Interviewer: The target is a type II toxin-antitoxin system RelE/ParE family toxin from Bacteroidota: MEVRFRNIYLEKLFQGIEIKKKPLYSEETVIGFKKAIIKIAMADNSVQLRKLKSLHFEALKGNRQGQYSIRVNKKYRLIFTFEQTQIVISEVVMIEELSNHYK

The starting nanobody, numbered sequentially, is: QVQLQESGGGLVQAGGSLRLSCAASGRTFSIYAVAWFRQTPGKEREFVAAISRSGSNTLYADSVKGRLTISRGNAKNTVSLQMNVLKPDDTAVYYCAALADREDGGLAYWGQGTQVTVSS

Co-folded model of the target and the binder:
């Protein structure tokens, strides 16, 4: 599936472009992020993407309804949307940020 | 258990072309999406290009867009990387990878690599 980045920091991170600012993510998380992007992009369609058990594909709810997530590592998930035939990458967030809240 | 072997590397002048091939044994290549990575000494492997199982989807790093083309011939159990307008910065060891949903969490089964050297 075609991948596009809404987040310029993540786009630079994927491309290996040097970022002079303080890193937002550990080297381990960057490696997991790159692997996740490649796995998403190589799925022929969303049905195939959902079959990749290691990714832990989820549809988000509440204030993130319409967004989806997959696993980056034990601590982080990749957040994206489907726009026409494209996957649009928006965030890499901690799992705790995605926990269902009383709100 | 797929085993991968790259070929087609070598020395080429800047502006030249090379065609890399990745051949699979042990299992049919058609069940895998395939990617090319490259590595220079002292650096981590850099993503170059990938192609889906069906060949309907490709992904390229920005540094290679318009110069490199990934393709697959599932009947011959191979994936190719056509490299045009080569630059000295393209000098690296190139690895093919059969992308897999591995139980150990790994990304892929890897080949041994083939050296590409681009002289100015």
């Amino acid at each position: 599936m075609e991948v596009r980045f809404r987040n310029i920091y993540l786009e630079k991170l994927f491309q290996g472009i040097e970022i002079k600012k303080k890193p937002l993510y550990s080297e381990e998380t960057v490696i997991g992020f790159k692997k996740a992007i490649i796995k998403i992009a190589m799925a022929d369609n969303s049905v195939q993407l959902r079959k990749l058990k290691s990714l832990h594909f989820e549809a988000l709810k509440g204030n993130r309804q319409g967004q989806y997530s997959i696993r980056v590592n034990k601590k982080y998930r990749l957040i994206f949307t489907f726009e026409q035939t494209q996957i649009v990458i928006s965030e890499v967030v901690m799992i705790e940020e995605l926990s269902n809240h009383y709100k | 258990q797929v085993q991968l072997q790259e070929s087609g590397g070598g020395l080429v002048q800047a502006g030249g072309s090379l065609r890399l091939s990745c051949a699979a044994s042990g299992r049919t290549f058609s069940i895998y999406a395939v990617a090319w990575f490259r590595q220079t000494p002292g650096k981590e492997r850099e993503f170059v290009a990938a192609i889906s199982r069906s060949g309907s989807n490709t992904l390229y790093a920005d540094s290679v867009k318009g110069r490199l083309t990934i393709s697959r011939g599932n009947a011959k159990n191979t994936v190719s990387l056509q490299m045009n307008v080569l630059k000295p910065d393209d000098t690296a060891v190139y690895y093919c990878a059969a992308l897999a949903d591995r139980e150990d969490g790994g990304l892929a089964y890897w080949g041994q690599g083939t050296q590409v050297t681009v002289s100015s």

Designer: All structures and binding outcomes here are predicted from modeled complexes, not measured.

Interviewer: What happens with Ile51Thr and Ser52Gly in the binder's CDR2?

Designer: Ile51 grazes target Met42, and Ser52 hydrogen-bonds to target Asp44. Predicted binding is weaker, with no reliable pose. Losing serine's hydroxyl may contribute.

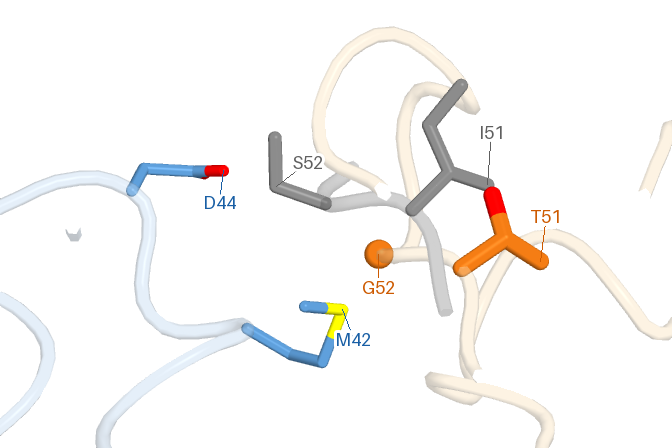
Ile51Thr and Ser52Gly near Met42 and Asp44, with old side chains gray, new ones orange and target residues blue. Dashes in these pictures mark polar contacts in a single prediction; the text counts only contacts that most of the models share.

Interviewer: And Leu99Ile with Asp101Lys, in CDR3?

Designer: Leu99 rests on target Ile38 and Met42, while Asp101 touches Leu52 and hydrogen-bonds to Lys53 and Ser54. Predicted binding is much weaker, and the complex is uncertain. Lysine cannot accept hydrogen bonds as aspartate does, a possible cause.

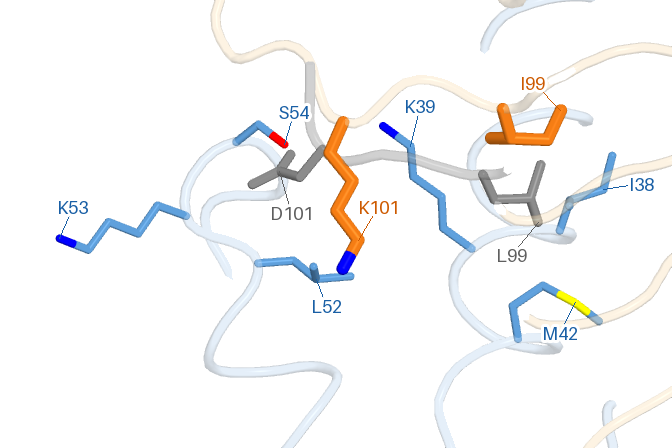
Leu99Ile and Asp101Lys near Ile38, Met42 and Ser54.

Interviewer: What about Leu59Arg with Asp101Asn?

Designer: Leu59, in CDR2, lies against target Phe14 and Ala41, and Asp101 holds Lys53 and Ser54. The model finds binding far less likely and cannot settle on a pose. Charging a hydrophobic contact or neutralizing the aspartate could be responsible.

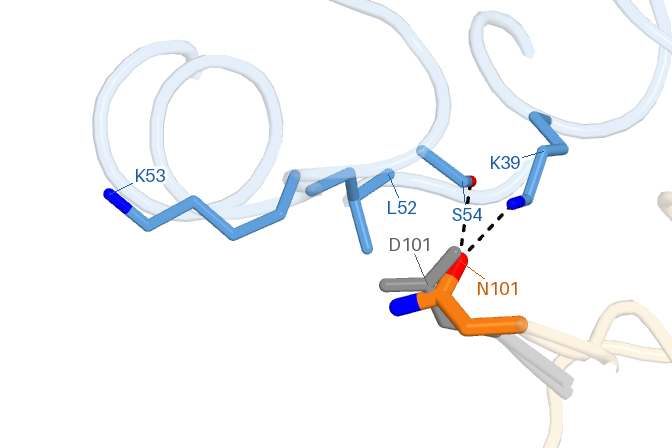
Asp101Asn near Lys53 and Ser54.

Interviewer: Suppose CDR3 takes Leu99Val and Leu107Val?

Designer: These leucines cover target Ile38 and Met42, and Lys35 and Lys39, respectively. The pair is predicted to diminish binding. No dependable pose emerges, perhaps because valine has less reach.

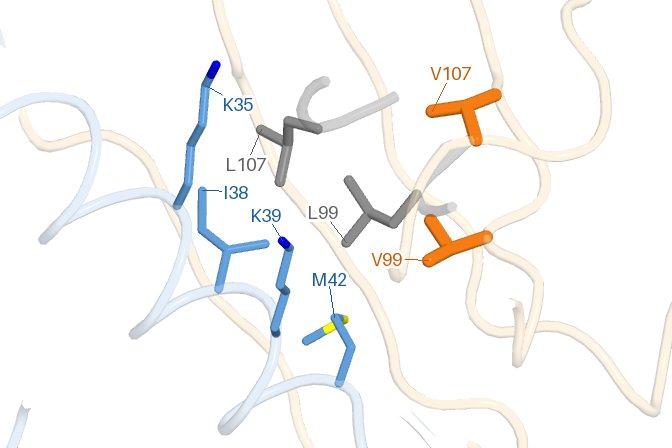
Leu99Val and Leu107Val near Lys35, Ile38, Lys39 and Met42.

Interviewer: How do Ser52Lys and Ser54His fare?

Designer: Both CDR2 serines hydrogen-bond to target Asp44. Predicted binding is weaker, with the placement unresolved. Larger side chains may not fit there.

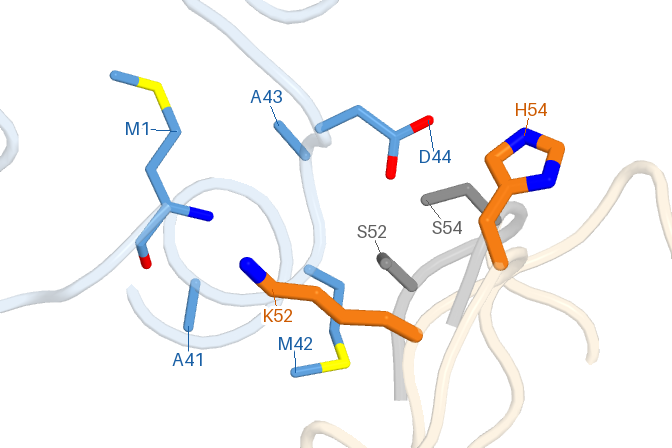
Ser52Lys and Ser54His near Asp44.

Interviewer: And Ile51Tyr with Arg53Gln?

Designer: In CDR2, Ile51 brushes target Met42, and Arg53 brushes Asp44 and Gln48. This candidate is less likely to bind, by the model, and has no clear pose. Such faint contacts do not explain why.

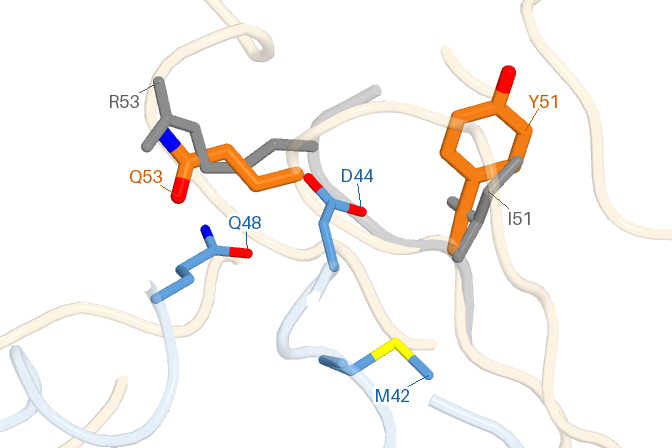
Ile51Tyr and Arg53Gln laid onto the earlier pose, near Met42, Asp44 and Gln48.

Interviewer: What about Arg53Gly with Leu59Glu?

Designer: Arg53 skims the target, while Leu59 meets its Phe14 and Ala41. Predicted binding is much weaker, without a trustworthy pose. Both charged replacements at 59 accompany large losses, suggesting a hydrophobic preference, though neither comes alone.

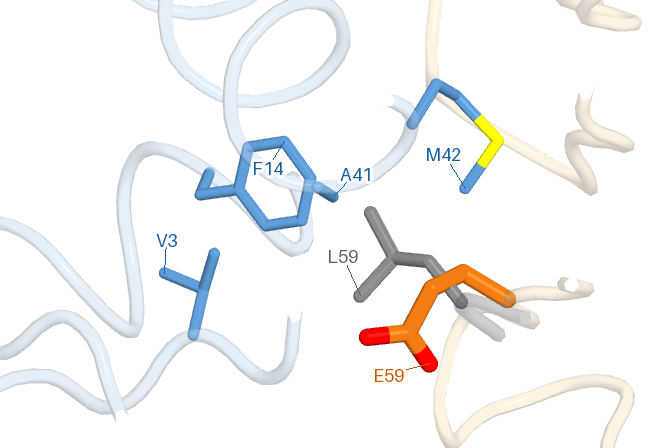
Leu59Glu near Phe14 and Ala41.

Interviewer: What do Asn57Arg and Gly106Glu do?

Designer: Asn57, in CDR2, hydrogen-bonds to target Asp44, and Gly106, in CDR3, has no steady contact. Predicted binding is much stronger, making this the working design. Arg57 lies against Met42 and forms a salt bridge with Asp44, plausibly driving the gain, while Glu106 grazes Lys35.

The pose shifts. Binder Ser52 and Ser54 release Asp44 and Leu99 leaves Met42, while binder Arg45 and Ala100 gain backbone hydrogen bonds to Lys34 and Lys39.

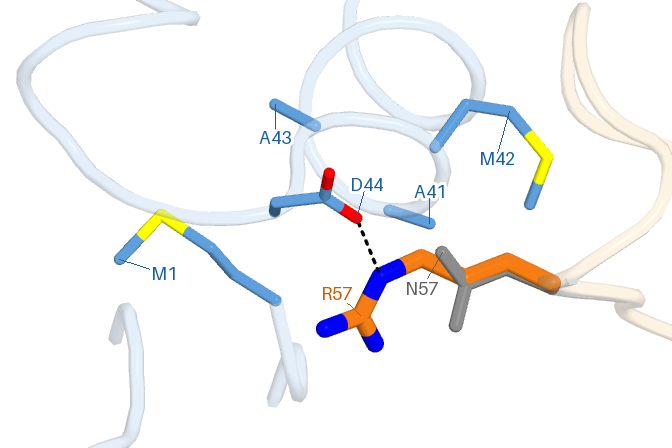
Asn57Arg near Met42 and Asp44, with the old binder laid onto the new pose.

Interviewer: From there, how about Leu99Tyr and Gly105Gln in CDR3?

Designer: Leu99 now nestles against target Lys35, Ile38 and Lys39, and Gly105 skims Arg71. The model makes binding far less likely, with no convincing pose. Added bulk may crowd the loop.

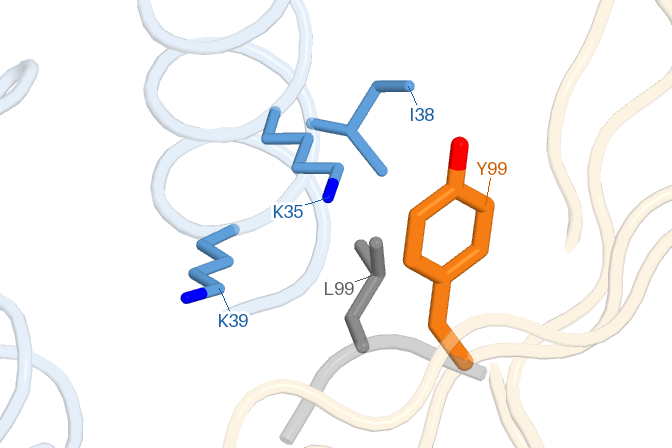
Leu99Tyr near Lys35, Ile38 and Lys39.

Interviewer: And Ala50Ser with Ser52Pro?

Designer: Both CDR2 residues sit against target Met42. Predicted binding is much weaker, and the pose is uncertain. A hydroxyl may suit methionine poorly, or proline may distort the loop.

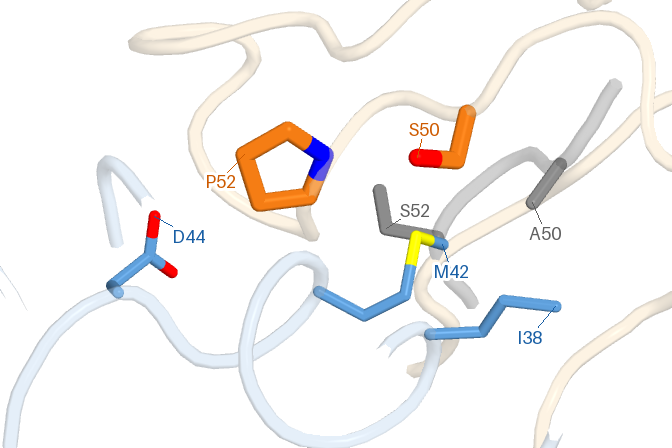
Ala50Ser and Ser52Pro near Ile38, Met42 and Asp44.

Interviewer: What follows from Arg57Ser and Thr58Ala?

Designer: Arg57 engages target Met42 and Asp44, and Thr58 brushes Met42. The mutations are predicted to diminish binding sharply. Ser57 only grazes the target, and Ala58 loses contact. The pose shifts, restoring the earlier serine bonds and losing the new backbone bonds. Since Glu106 remains, this suggests Arg57 supports the newer pose.

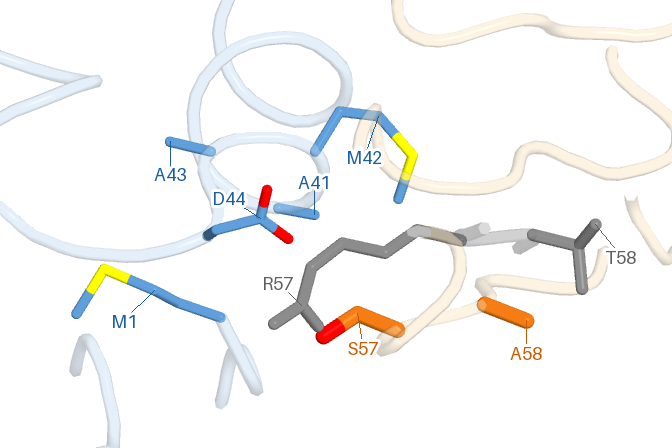
Arg57Ser and Thr58Ala near Met42 and Asp44.

Interviewer: What about Phe29Leu with Ala100Pro?

Designer: Phe29, in CDR1, has no lasting contact, and Ala100, in CDR3, bonds through its backbone to target Lys39. Predicted binding is stronger, and both mutations join the working design. Pro100 keeps that bond, and Leu29 stays clear. Binder Ala50 and Leu59 gain contact with Ile38, and Leu59 with Ala41, while Ala33 and Ala50 loosen from Met42. Proline may stiffen CDR3 helpfully, but its effect is not isolated.

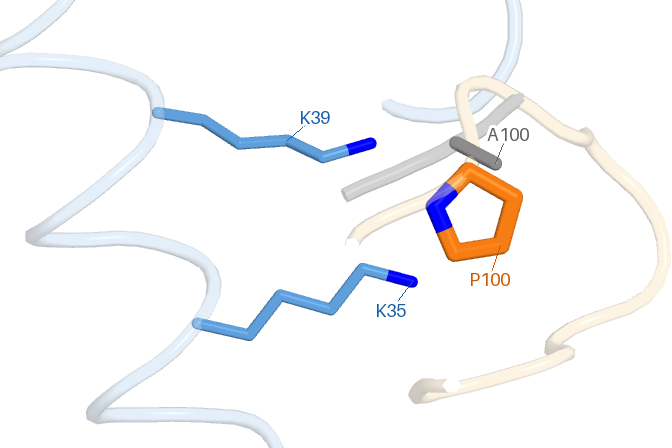
Ala100Pro near Lys35 and Lys39.

Interviewer: And Arg102Thr with Gly105Ala, also in CDR3?

Designer: Arg102 has a backbone hydrogen bond with target Ser54, and Gly105 now has no steady partner. The pair is predicted to boost binding and enters the working design. Thr102 bonds to Ser54 backbone to backbone. Ala105 touches Arg71 and makes a backbone bond to Lys39, which Pro100 releases. Binder Asp101 gains a bond to Lys53, though Leu107 loses one to Lys35. The loop may simply seat better.

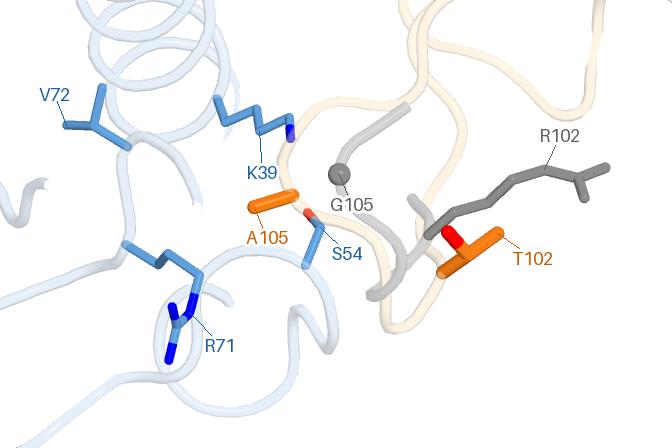
Arg102Thr and Gly105Ala near Lys39, Ser54 and Arg71.

Interviewer: How do Asp104Thr and Ala108Tyr fare?

Designer: These CDR3 residues lightly touch target Ser54 and Lys35, respectively. Predicted binding is much weaker. Thr104 loses contact, while Tyr108 lies against Lys35 and Lys39 and hydrogen-bonds to Lys35's backbone. Its ring may displace neighbors, since binder Ala50, Leu99 and Asp101 all lose interactions.

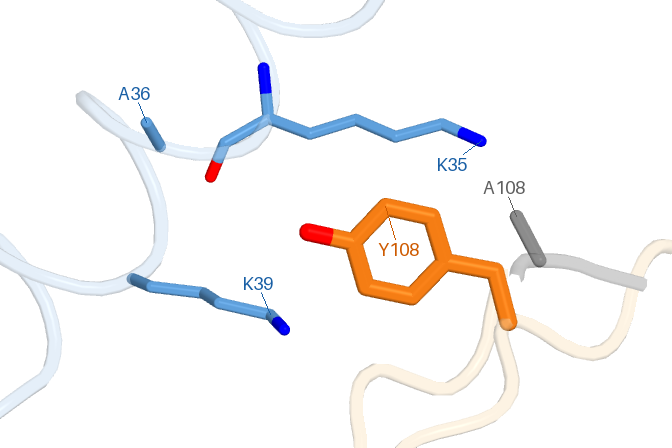
Ala108Tyr near Lys35 and Lys39.

Interviewer: What about Arg57Lys with Asp101Ala?

Designer: Arg57 now hydrogen-bonds to the backbone of target Ala41 and Ala43 and touches Met42 and Asp44. Asp101 holds Lys53 and Ser54. By the model, this candidate is far less likely to bind. Lys57 forms a salt bridge with Asp44 but lacks the backbone bonds, Ala101 merely brushes Leu52, and binder Glu103 releases His56. Either mutation's lost hydrogen bonds could account for it.

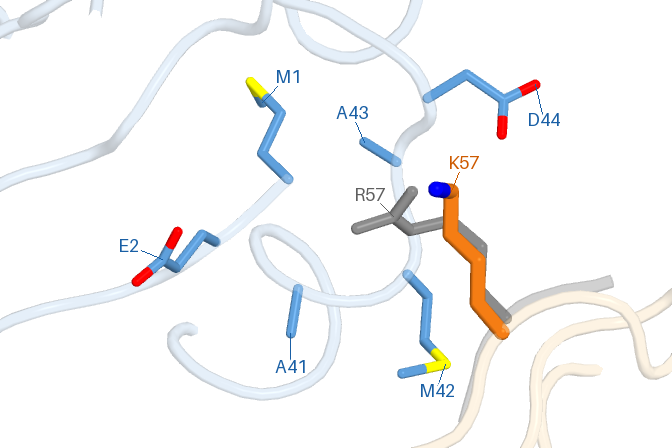
Arg57Lys near Ala41, Met42, Ala43 and Asp44.

Interviewer: And Ala33Arg with Leu107Asn?

Designer: Ala33, in CDR1, skims target Met42, and Leu107 skims Lys35. Predicted binding is weaker. Asn107 stays marginal, while Arg33 reaches Lys39, Met42 and Leu52. Binder Ala50 loses Met42 and Asp101 loses Lys53, so arginine may disturb established contacts.

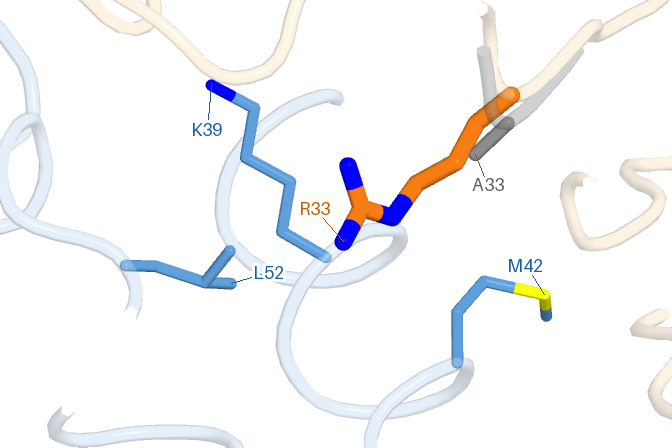
Ala33Arg near Lys39, Met42 and Leu52.

Interviewer: What happens with Ala33Leu and Ser56Arg?

Designer: Ala33 grazes target Met42, and Ser56, in CDR2, grazes Asp44. Predicted binding is essentially unchanged, so the working design stays. Arg56 finds no partner. Leu33 meets Lys39 and Met42, but binder Ala50 loses Met42 and Leu99 loses Ile38, apparently an even trade.

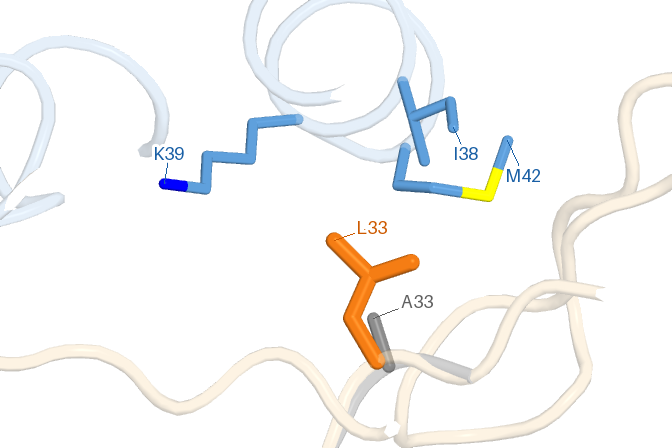
Ala33Leu near Ile38, Lys39 and Met42.

Interviewer: Which design is best overall?

Designer: The one carrying Phe29Leu, Asn57Arg, Ala100Pro, Arg102Thr, Gly105Ala and Gly106Glu. Its predicted binding is much stronger than the starting nanobody's, and its interface is confidently modeled: QVQLQESGGGLVQAGGSLRLSCAASGRTLSIYAVAWFRQTPGKEREFVAAISRSGSRTLYADSVKGRLTISRGNAKNTVSLQMNVLKPDDTAVYYCAALPDTEDAELAYWGQGTQVTVSS

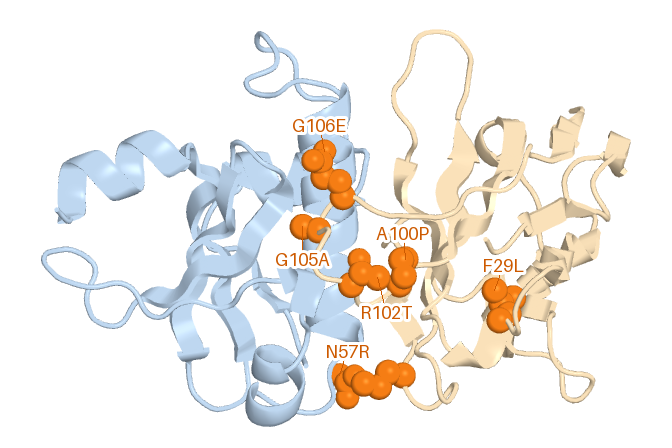
The final complex, with the target pale blue, the binder pale orange and the mutated side chains as orange spheres.

Interviewer: What does this target want from a binder?

Designer: The predictions favor hydrophobic cover for target Phe14, Ile38, Ala41 and Met42, supplied by binder Phe37, Phe47, Ala50, Leu59 and Leu99. They favor arginine at 57, reaching Asp44 and the nearby backbone, and aspartate at 101, accepting hydrogen bonds from Lys53 and Ser54. CDR3 fares well with compact residues at 100, 102 and 105, and with backbone bonds to target Lys35, Lys39, Ser54 and His56. In the framework, binder Glu44 and Arg45 hold target Lys34.

Since every mutation comes paired, individual preferences are inferences. Still, the predictions argue against charge at 59, replacing Arg57 or Asp101, and reshaping Ser52 or Leu99. Extra bulk at 33 or 108 adds contacts but accompanies losses elsewhere, with no predicted gain.